Designing a minibinder against a GspE N-terminal domain-containing protein

The target is a type II secretion system protein GspE N-terminal domain-containing protein from unclassified Planctomycetota.

Target sequence: MANIQRMTPKRLGEIFTHSGLITNEQLEEALADQKKTGKHLGELLVERGYVTERDVAEAIATQFSLPYLSPAQYFSPGEVAKSVPVEVMRTHHLVPIDKLGKILMVVIAGPVDSEVLEQIEADTKTTLQIYVGTISDVNEAIDKLSETARRQKDKTSSE

Starting binder sequence: SLYDSLSYSDQRIYTAFEGIAMNFRLRPSKVKEDQLFLLYELAKDPRLKKYIQEFINKYVYSQ

A model of the two together, with the target as the first chain:
């Protein structure tokens, strides 16, 4: 992940204003909401109806030259259930979807600092392949993965 | 399509390959080369192995 620039809410918003999808006033409203609620900027813009979830995903994919992948079409929760803490997933809006040897496949729906990605690689002893997905699909996958991890823990404890 | 006709196991490999291949063309690296070689070895369907091998031949070995 050495070459992914640090993504910030302001940088993402600037992509939208530069492309004409939102106005500066709309961006400032969403940034103010973010300060009050702690919610991700992309979520707030979608909730206000200023952009679609696809618009958010495409902006991230284009800005950072990342491929798109819907977790609804591809997801192996049993393979990755305990690879990343759920708190990290929700804080950074990312979800692991599969592990193939030492490759950990993750989908992001918002900006993720390279330091976070590097820490995940160190903790899992993997290299990441990053995809972009929609906010709804990533949230649903996090929920499914959180439930899968809990069930695996219960099974292991009951043996 | 090739993807739709693959086993589930090979569909996982195909998906990883497509993402790594895109990123490799944008920014080649030794890590991505190793990932491509691993995916080639993991793939079972000969059509998928050929697809991965053709990419490796074109972009890894010949630049």
């Amino acid at each position: 992940m050495a070459n992914i620039q640090r993504m910030t809410p302001k940088r993402l918003g600037e992509i939208f204003t530069h492309s004409g999808l939102i106005t500066n006033e709309q961006l400032e409203e969403a940034l103010a909401d973010q300060k009050k609620t702690g919610k991700h900027l992309g979520e707030l813009l979608v909730e206000r109806g200023y952009v679609t979830e696809r618009d958010v995903a495409e902006a991230i994919a284009t800005q950072f030259s990342l491929p798109y992948l819907s977790p609804a079409q591809y997801f192996s929760p049993g393979e990755v259930a305990k690879s990343v803490p759920v708190e990290v997933m929700r804080t950074h809006h990312l979800v692991p979807i599969d592990k193939l040897g030492k490759i950990l496949m993750v989908v992001i729906a918002g900006p993720v600092d390279s330091e976070v990605l590097e820490q995940i690689e160190a903790d899992t002893k993997t290299t990441l392949q990053i995809y972009v997905g929609t906010i709804s699909d990533v949230n649903e996958a996090i929920d499914k993965l959180s439930e899968t991890a809990r069930r695996q823990k219960d099974k292991t404890s009951s043996e | 399509s090739l993807y739709d006709s693959l086993s589930y196991s090979d569909q996982r490999i195909y998906t990883a390959f497509e993402g790594i291949a895109m990123n490799f063309r944008l920014r080649p690296s030794k890590v991505k080369e190793d990932q491509l070689f691993l995916l080639y070895e993991l793939a079972k369907d000969p059509r998928l192995k050929k697809y991965i091998q053709e990419f490796i031949n074109k972009y890894v070995y010949s630049q």

All structures and changes in binding described here are computed predictions, unconfirmed by measurement.

1. The first swap is R12→K in binder helix 1, where arginine rests against target Y74, D98 and L100 and forms a salt bridge with D98. The variant is far inferior by the score, and no reliable pose emerges. Lysine keeps the positive charge, so arginine's reach and broad guanidinium group probably matter too.

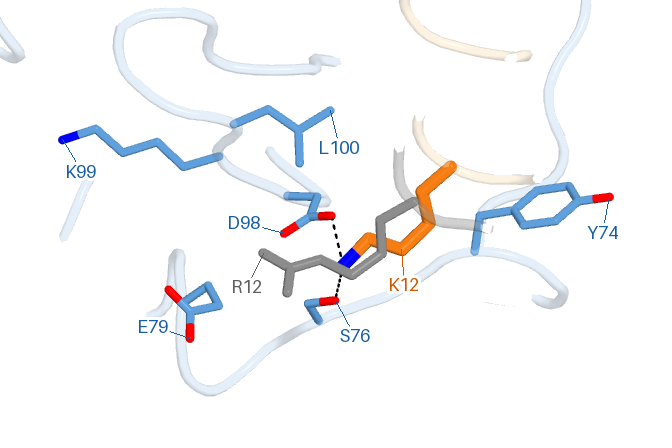
R12→K near target Y74, D98 and L100, with the old side chain gray, the new one orange and target residues blue. Here and below, any dashes link polar atoms that lie close in one sampled model; only those that persist from model to model count as bonds in the text.

2. The starting design remains the incumbent, the best so far. Q35→R replaces a helix 2 glutamine that touches target I103 and hydrogen-bonds to T127. The swap is computed to be unfavorable. The binder's placement becomes uncertain; a longer, charged side chain may fit this strand surface poorly.

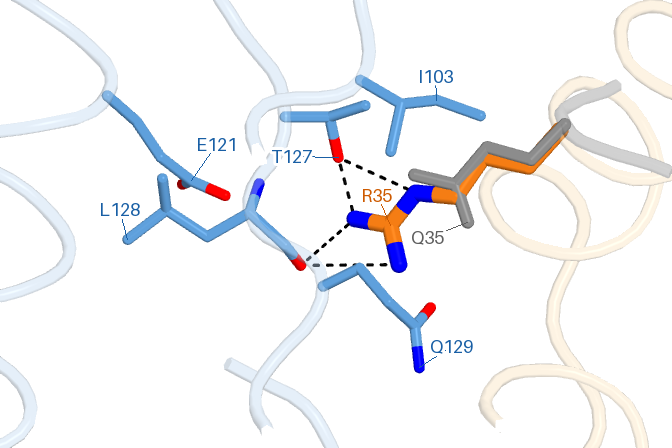
Q35→R beside target I103, T127 and Q129.

3. This round combines G19→N, M22→I, N23→D and L26→K in helix 1. The glycine backbone hydrogen-bonds to target Q129, methionine meets P67, leucine meets S65, and asparagine only grazes the surface. By the score, the combination is inferior. Without a dependable pose or separate tests, no one swap can be blamed.

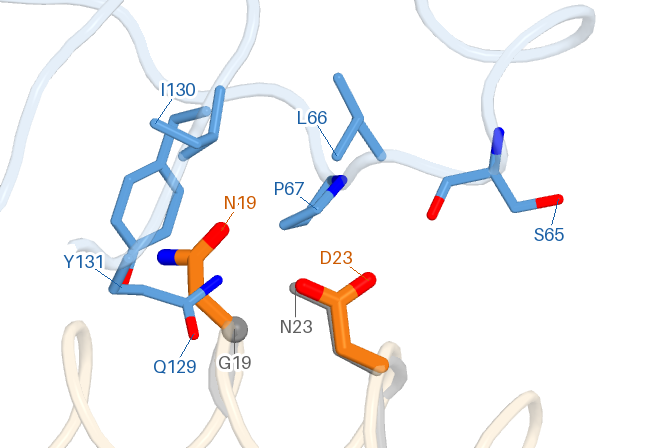
N23→D and G19→N, overlaid on the earlier pose, near target S65, P67 and Q129.

4. Y8→N, A16→M, I20→Q and M22→L come together. Tyrosine hydrogen-bonds to target F75 and S76, alanine contacts M105 and Y131, isoleucine touches Q129, and methionine touches P67. The set is computed to be strongly unfavorable and cannot be placed reliably. Lost tyrosine bonds or crowding at binder position 16 could contribute.

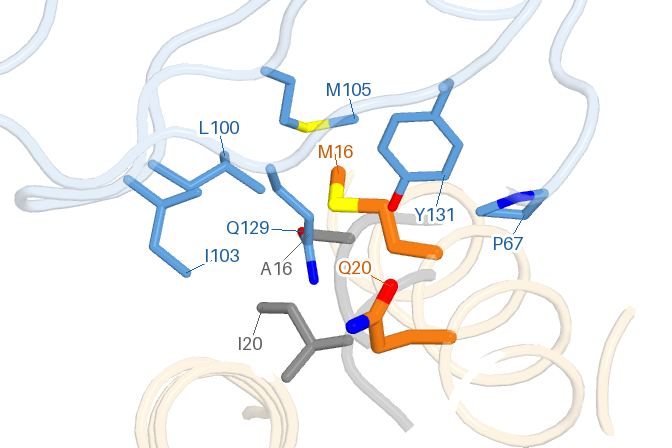
A16→M and I20→Q near target M105, Q129 and Y131.

5. M22→W puts a large aromatic ring where methionine lies against target P67. The score is about level, and the incumbent stays. Tryptophan spreads over target S65, L66 and P67, while binder T15 loses target M105, so gain and loss may cancel.

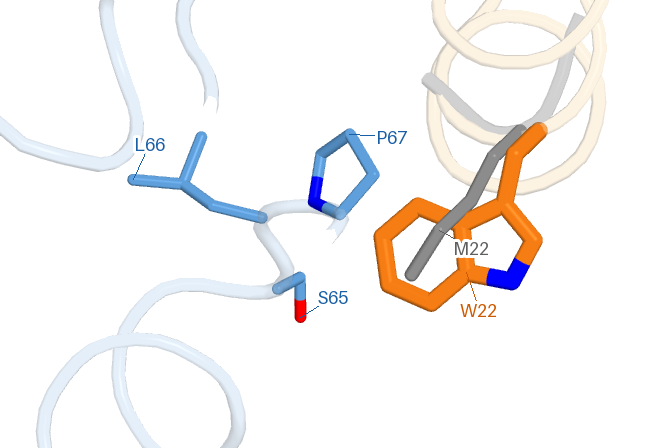
M22→W beside target S65, L66 and P67.

6. I20→A shortens a helix 1 side chain that leans on target Q129. The swap is computed to be roughly neutral and is not kept. Alanine scarcely reaches Q129, whose hydrogen bond to the binder backbone moves from G19 to A16. The isoleucine's bulk appears dispensable.

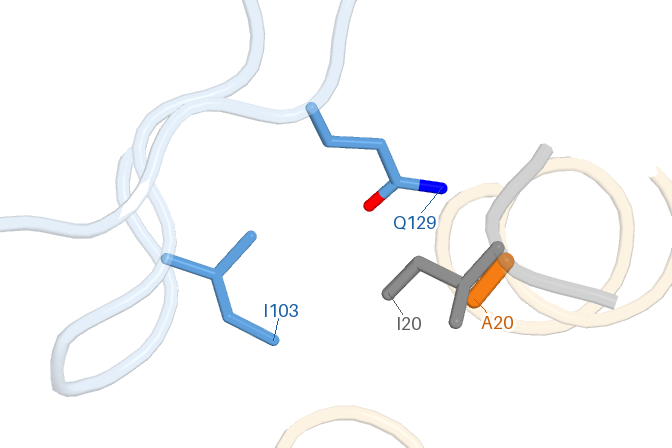
I20→A near target I103 and Q129.

7. L38→E introduces an acid in helix 2, where leucine contacts target I103. The variant is far superior by the score and becomes the incumbent. Glutamate lies against target loop residues G101 and K102 and hydrogen-bonds to the K102 backbone, although helix 1 gives up some contacts. A carboxylate plausibly suits a loop offering both a backbone donor and a positive lysine.

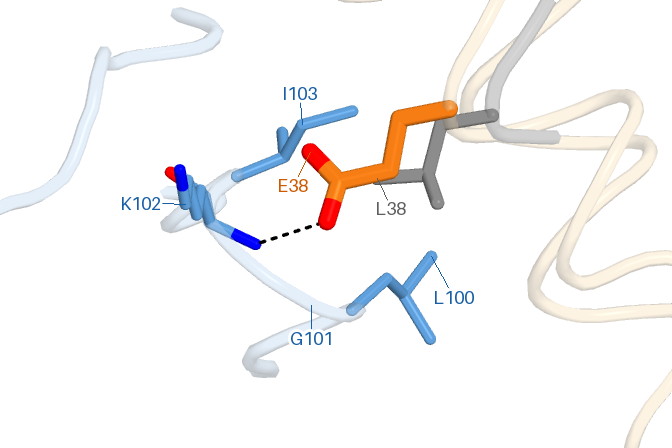
L38→E beside target G101, K102 and I103.

8. E38→V exchanges that glutamate, with its contacts to target G101 and K102, for a small hydrophobic residue. This is computed to be unfavorable. Valine touches target I103, as leucine did, and probably suffers from having neither charge nor a side-chain hydrogen bond.

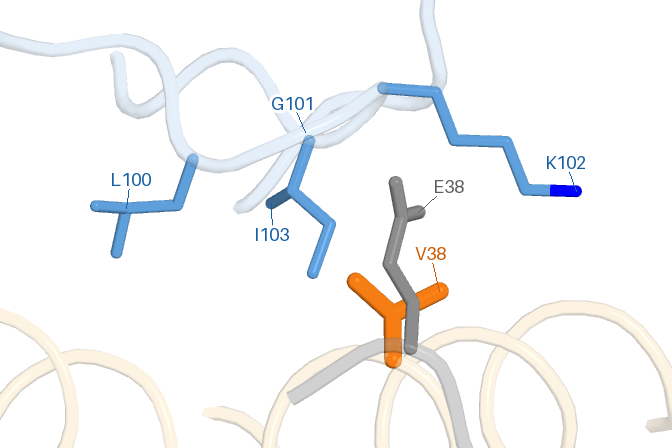
E38→V beside target G101, K102 and I103.

9. Q35→L removes the amide from a residue that now touches target I103 and hydrogen-bonds to T127 and Q129. The score marks it as far inferior. Leucine contacts I103 and T127 but cannot make those bonds. Together with round 2, this suggests the site prefers a neutral hydrogen-bonding group.

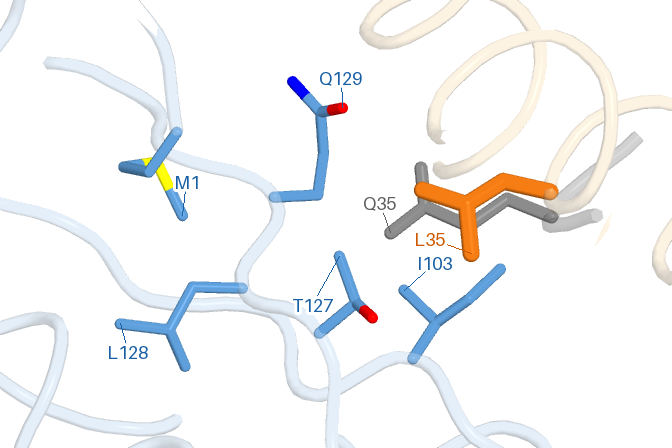
Q35→L near target I103, T127 and Q129.

10. Helix 1 receives T15→I, G19→A, I20→A and M22→W. Threonine contacts target L69, Y74 and Y131, glycine grazes Q129 and Y131, isoleucine meets Q129, and methionine meets P67. The set is computed to be favorable, and all four swaps carry forward. Binder I15 now touches target Y74, A19 target Y131, and W22 target S65, while A20 makes little contact. Nonpolar packing on the tyrosines may help, since the last two swaps were neutral alone earlier, but neither of the first two is tested separately.

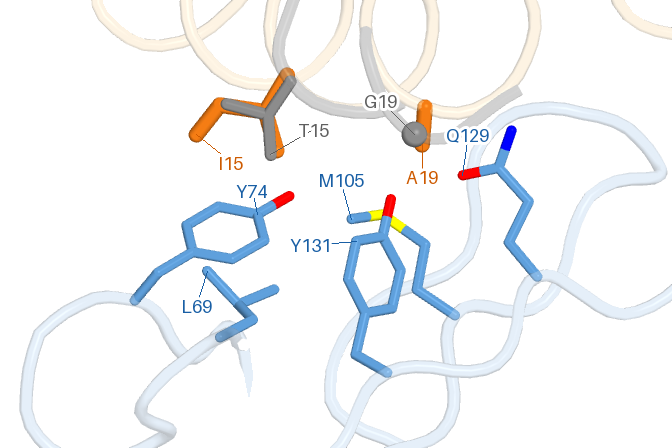
T15→I and G19→A near target L69, Y74 and Y131.

11. E38→N substitutes a shorter, neutral amide for the acid at target G101 and K102. The result is far inferior by the score. Asparagine contacts target I103 and the pose shifts, separating binder A19 from target Y131 and binder W22 from target S65. Polarity alone seems insufficient here.

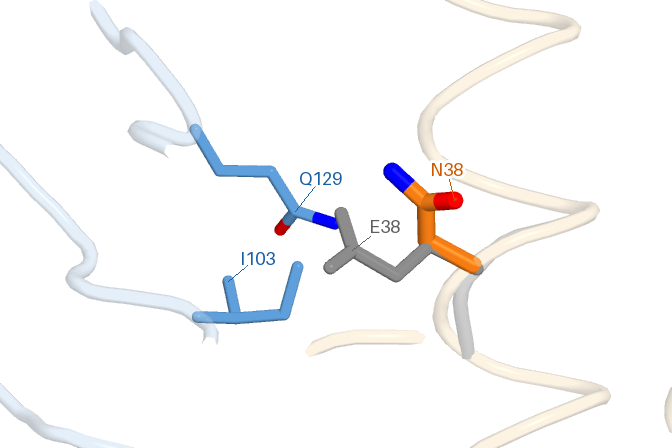
E38→N near target I103 and Q129, with the old binder overlaid on the new pose.

12. L42→N places a polar residue where helix 2 rests on target L100. It is computed to be strongly unfavorable. No trustworthy pose results, but the leucine pair likely provides a hydrophobic contact that an amide cannot replace.

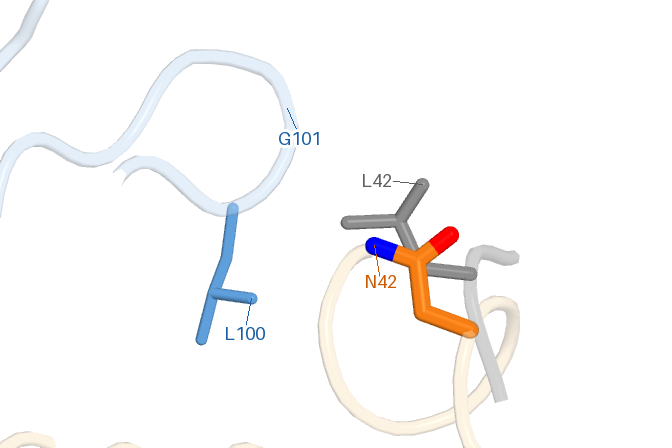
L42→N beside target L100 and G101.

13. This round joins R12→E, Q35→K, E38→D and L39→M. Arginine pairs with target D98, glutamine bonds to T127 and Q129, glutamate bonds to K102, and leucine touches I103. By the score the variant is far inferior, and its placement is unresolved. Repulsion between binder E12 and target D98 is plausible, though the effects cannot be separated.

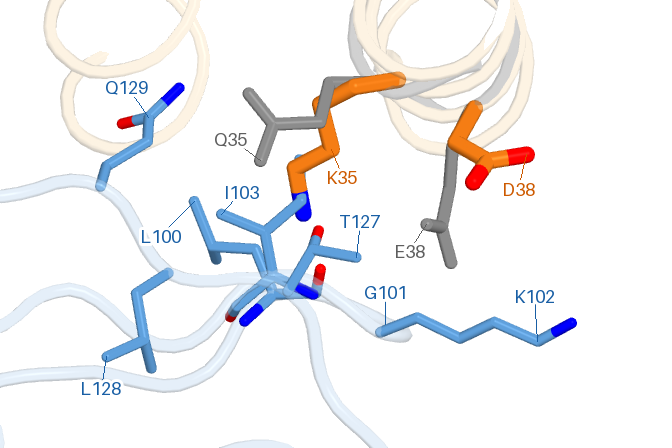
Q35→K and E38→D, overlaid on the earlier pose, near target K102, I103 and T127.

14. W22→M accompanies A43→I in a binder loop and I52→E and N57→D in helix 3. Only the tryptophan has a steady target contact, with S65. The combination is computed to be strongly unfavorable. None of the new residues holds a target contact, and binder V31 and Q35 lose target T127. The contacts do not pinpoint a cause; the binder's own fold may be disturbed.

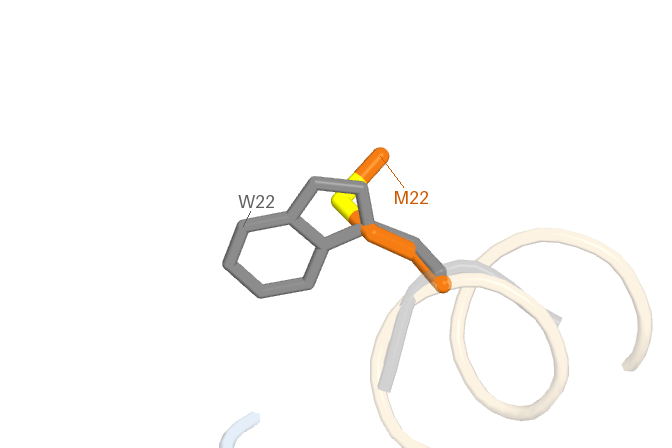
W22→M, with the old binder overlaid on the new pose and no target residue near enough to draw.

15. E38→Y puts an aromatic ring in place of the glutamate bonded to the target K102 backbone. The design is far inferior by the score. Yet tyrosine keeps that bond and touches target G101, K102 and I103, although contacts with T127 are lost elsewhere. The bond alone seems insufficient, which points toward charge.

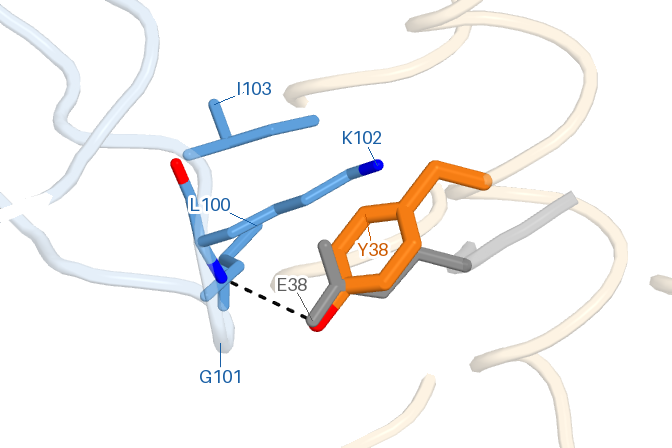
E38→Y beside target G101, K102 and I103.

16. N23→Q lengthens a helix 1 residue that has no lasting target contact. The swap is computed to be favorable and enters the incumbent. Glutamine hydrogen-bonds to the backbone of target S65, probably because the extra methylene brings its amide within reach.

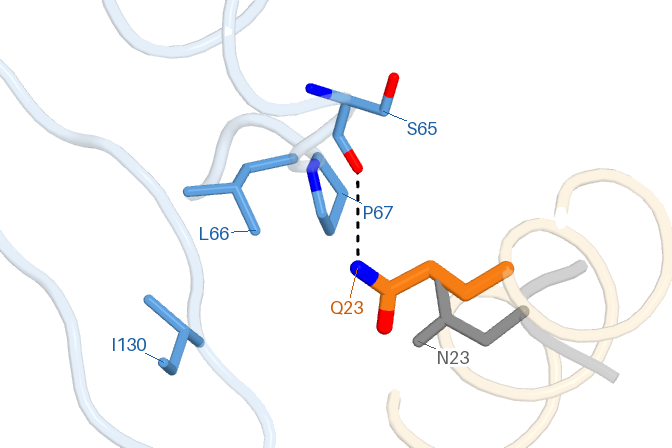
N23→Q near target S65, L66 and P67.

17. R12→M, Q23→Y, V31→Q and Q35→L are combined. Arginine pairs with target D98, binder Q23 bonds to target S65, valine touches target T127, and binder Q35 bonds to target T127, L128 and Q129. The score places this variant far below the incumbent. Methionine contacts target Y74, D98, L100 and M105, tyrosine bonds to the I130 backbone, leucine touches I103, and the new glutamine finds no steady partner. Added packing apparently cannot replace the lost polar interactions; Q35→L was already costly alone.

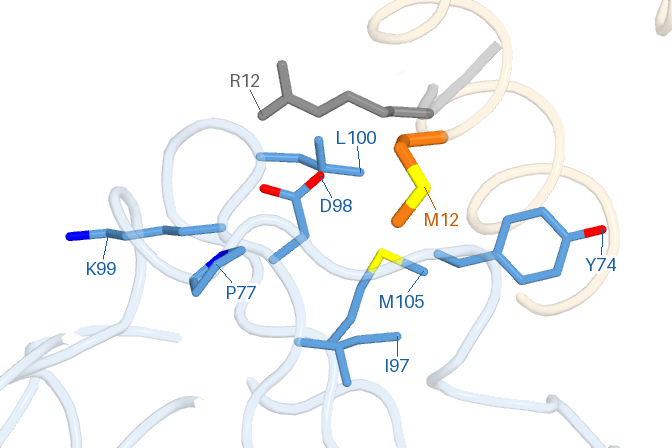
R12→M among target Y74, D98, L100 and M105.

18. E38→D shortens the acid that contacts target G101 and K102. The change is computed to be about neutral, and glutamate stays. Aspartate only brushes K102 and lacks the backbone bond. Since leucine, valine, asparagine and tyrosine all trail glutamate, negative charge near target K102 is the likeliest explanation, although no salt bridge is modelled.

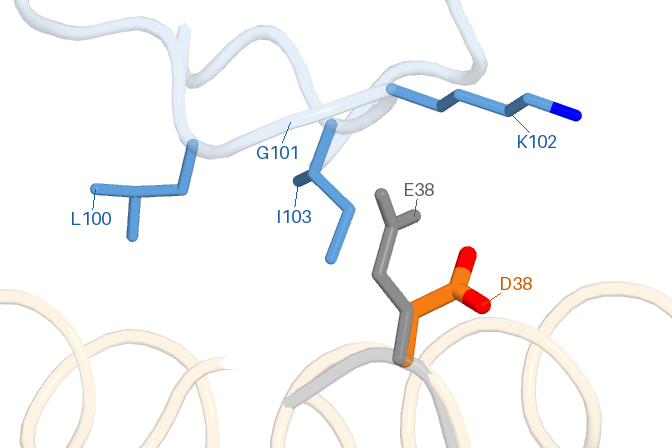
E38→D beside target G101, K102 and I103.

The best design is that of round 16, carrying T15→I, G19→A, I20→A, M22→W, N23→Q and L38→E. It is far superior to the start by the score, and its interface is predicted with confidence.

Final binder sequence: SLYDSLSYSDQRIYIAFEAAAWQFRLRPSKVKEDQLFELYELAKDPRLKKYIQEFINKYVYSQ

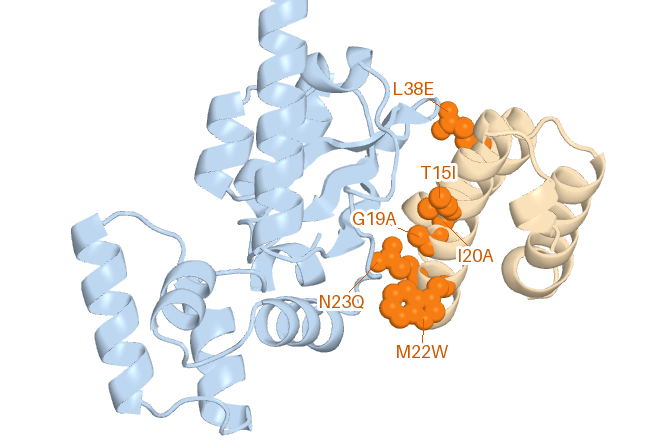
The final complex, with the target pale blue, the binder pale orange and side chains changed from the start as orange spheres.

The predictions favor a binder with arginine at position 12 to pair with target D98, glutamine at 35 to hydrogen-bond along target T127 to Q129, an acid at 38 near target K102, and leucine at 42 against target L100. Glutamine at 23 adds a bond to the target S65 backbone. Isoleucine at 15, alanines at 19 and 20 and tryptophan at 22 are favored as a group, supplying nonpolar contact with target Y74, Y131 and the S65 to P67 loop.

The swaps to avoid, by these predictions, are lysine at binder position 12, arginine or leucine at 35, uncharged residues at 38, and a small polar residue at 42. Extra contact alone is a poor guide: at the key positions, charge, reach and hydrogen-bonding chemistry appear to matter more.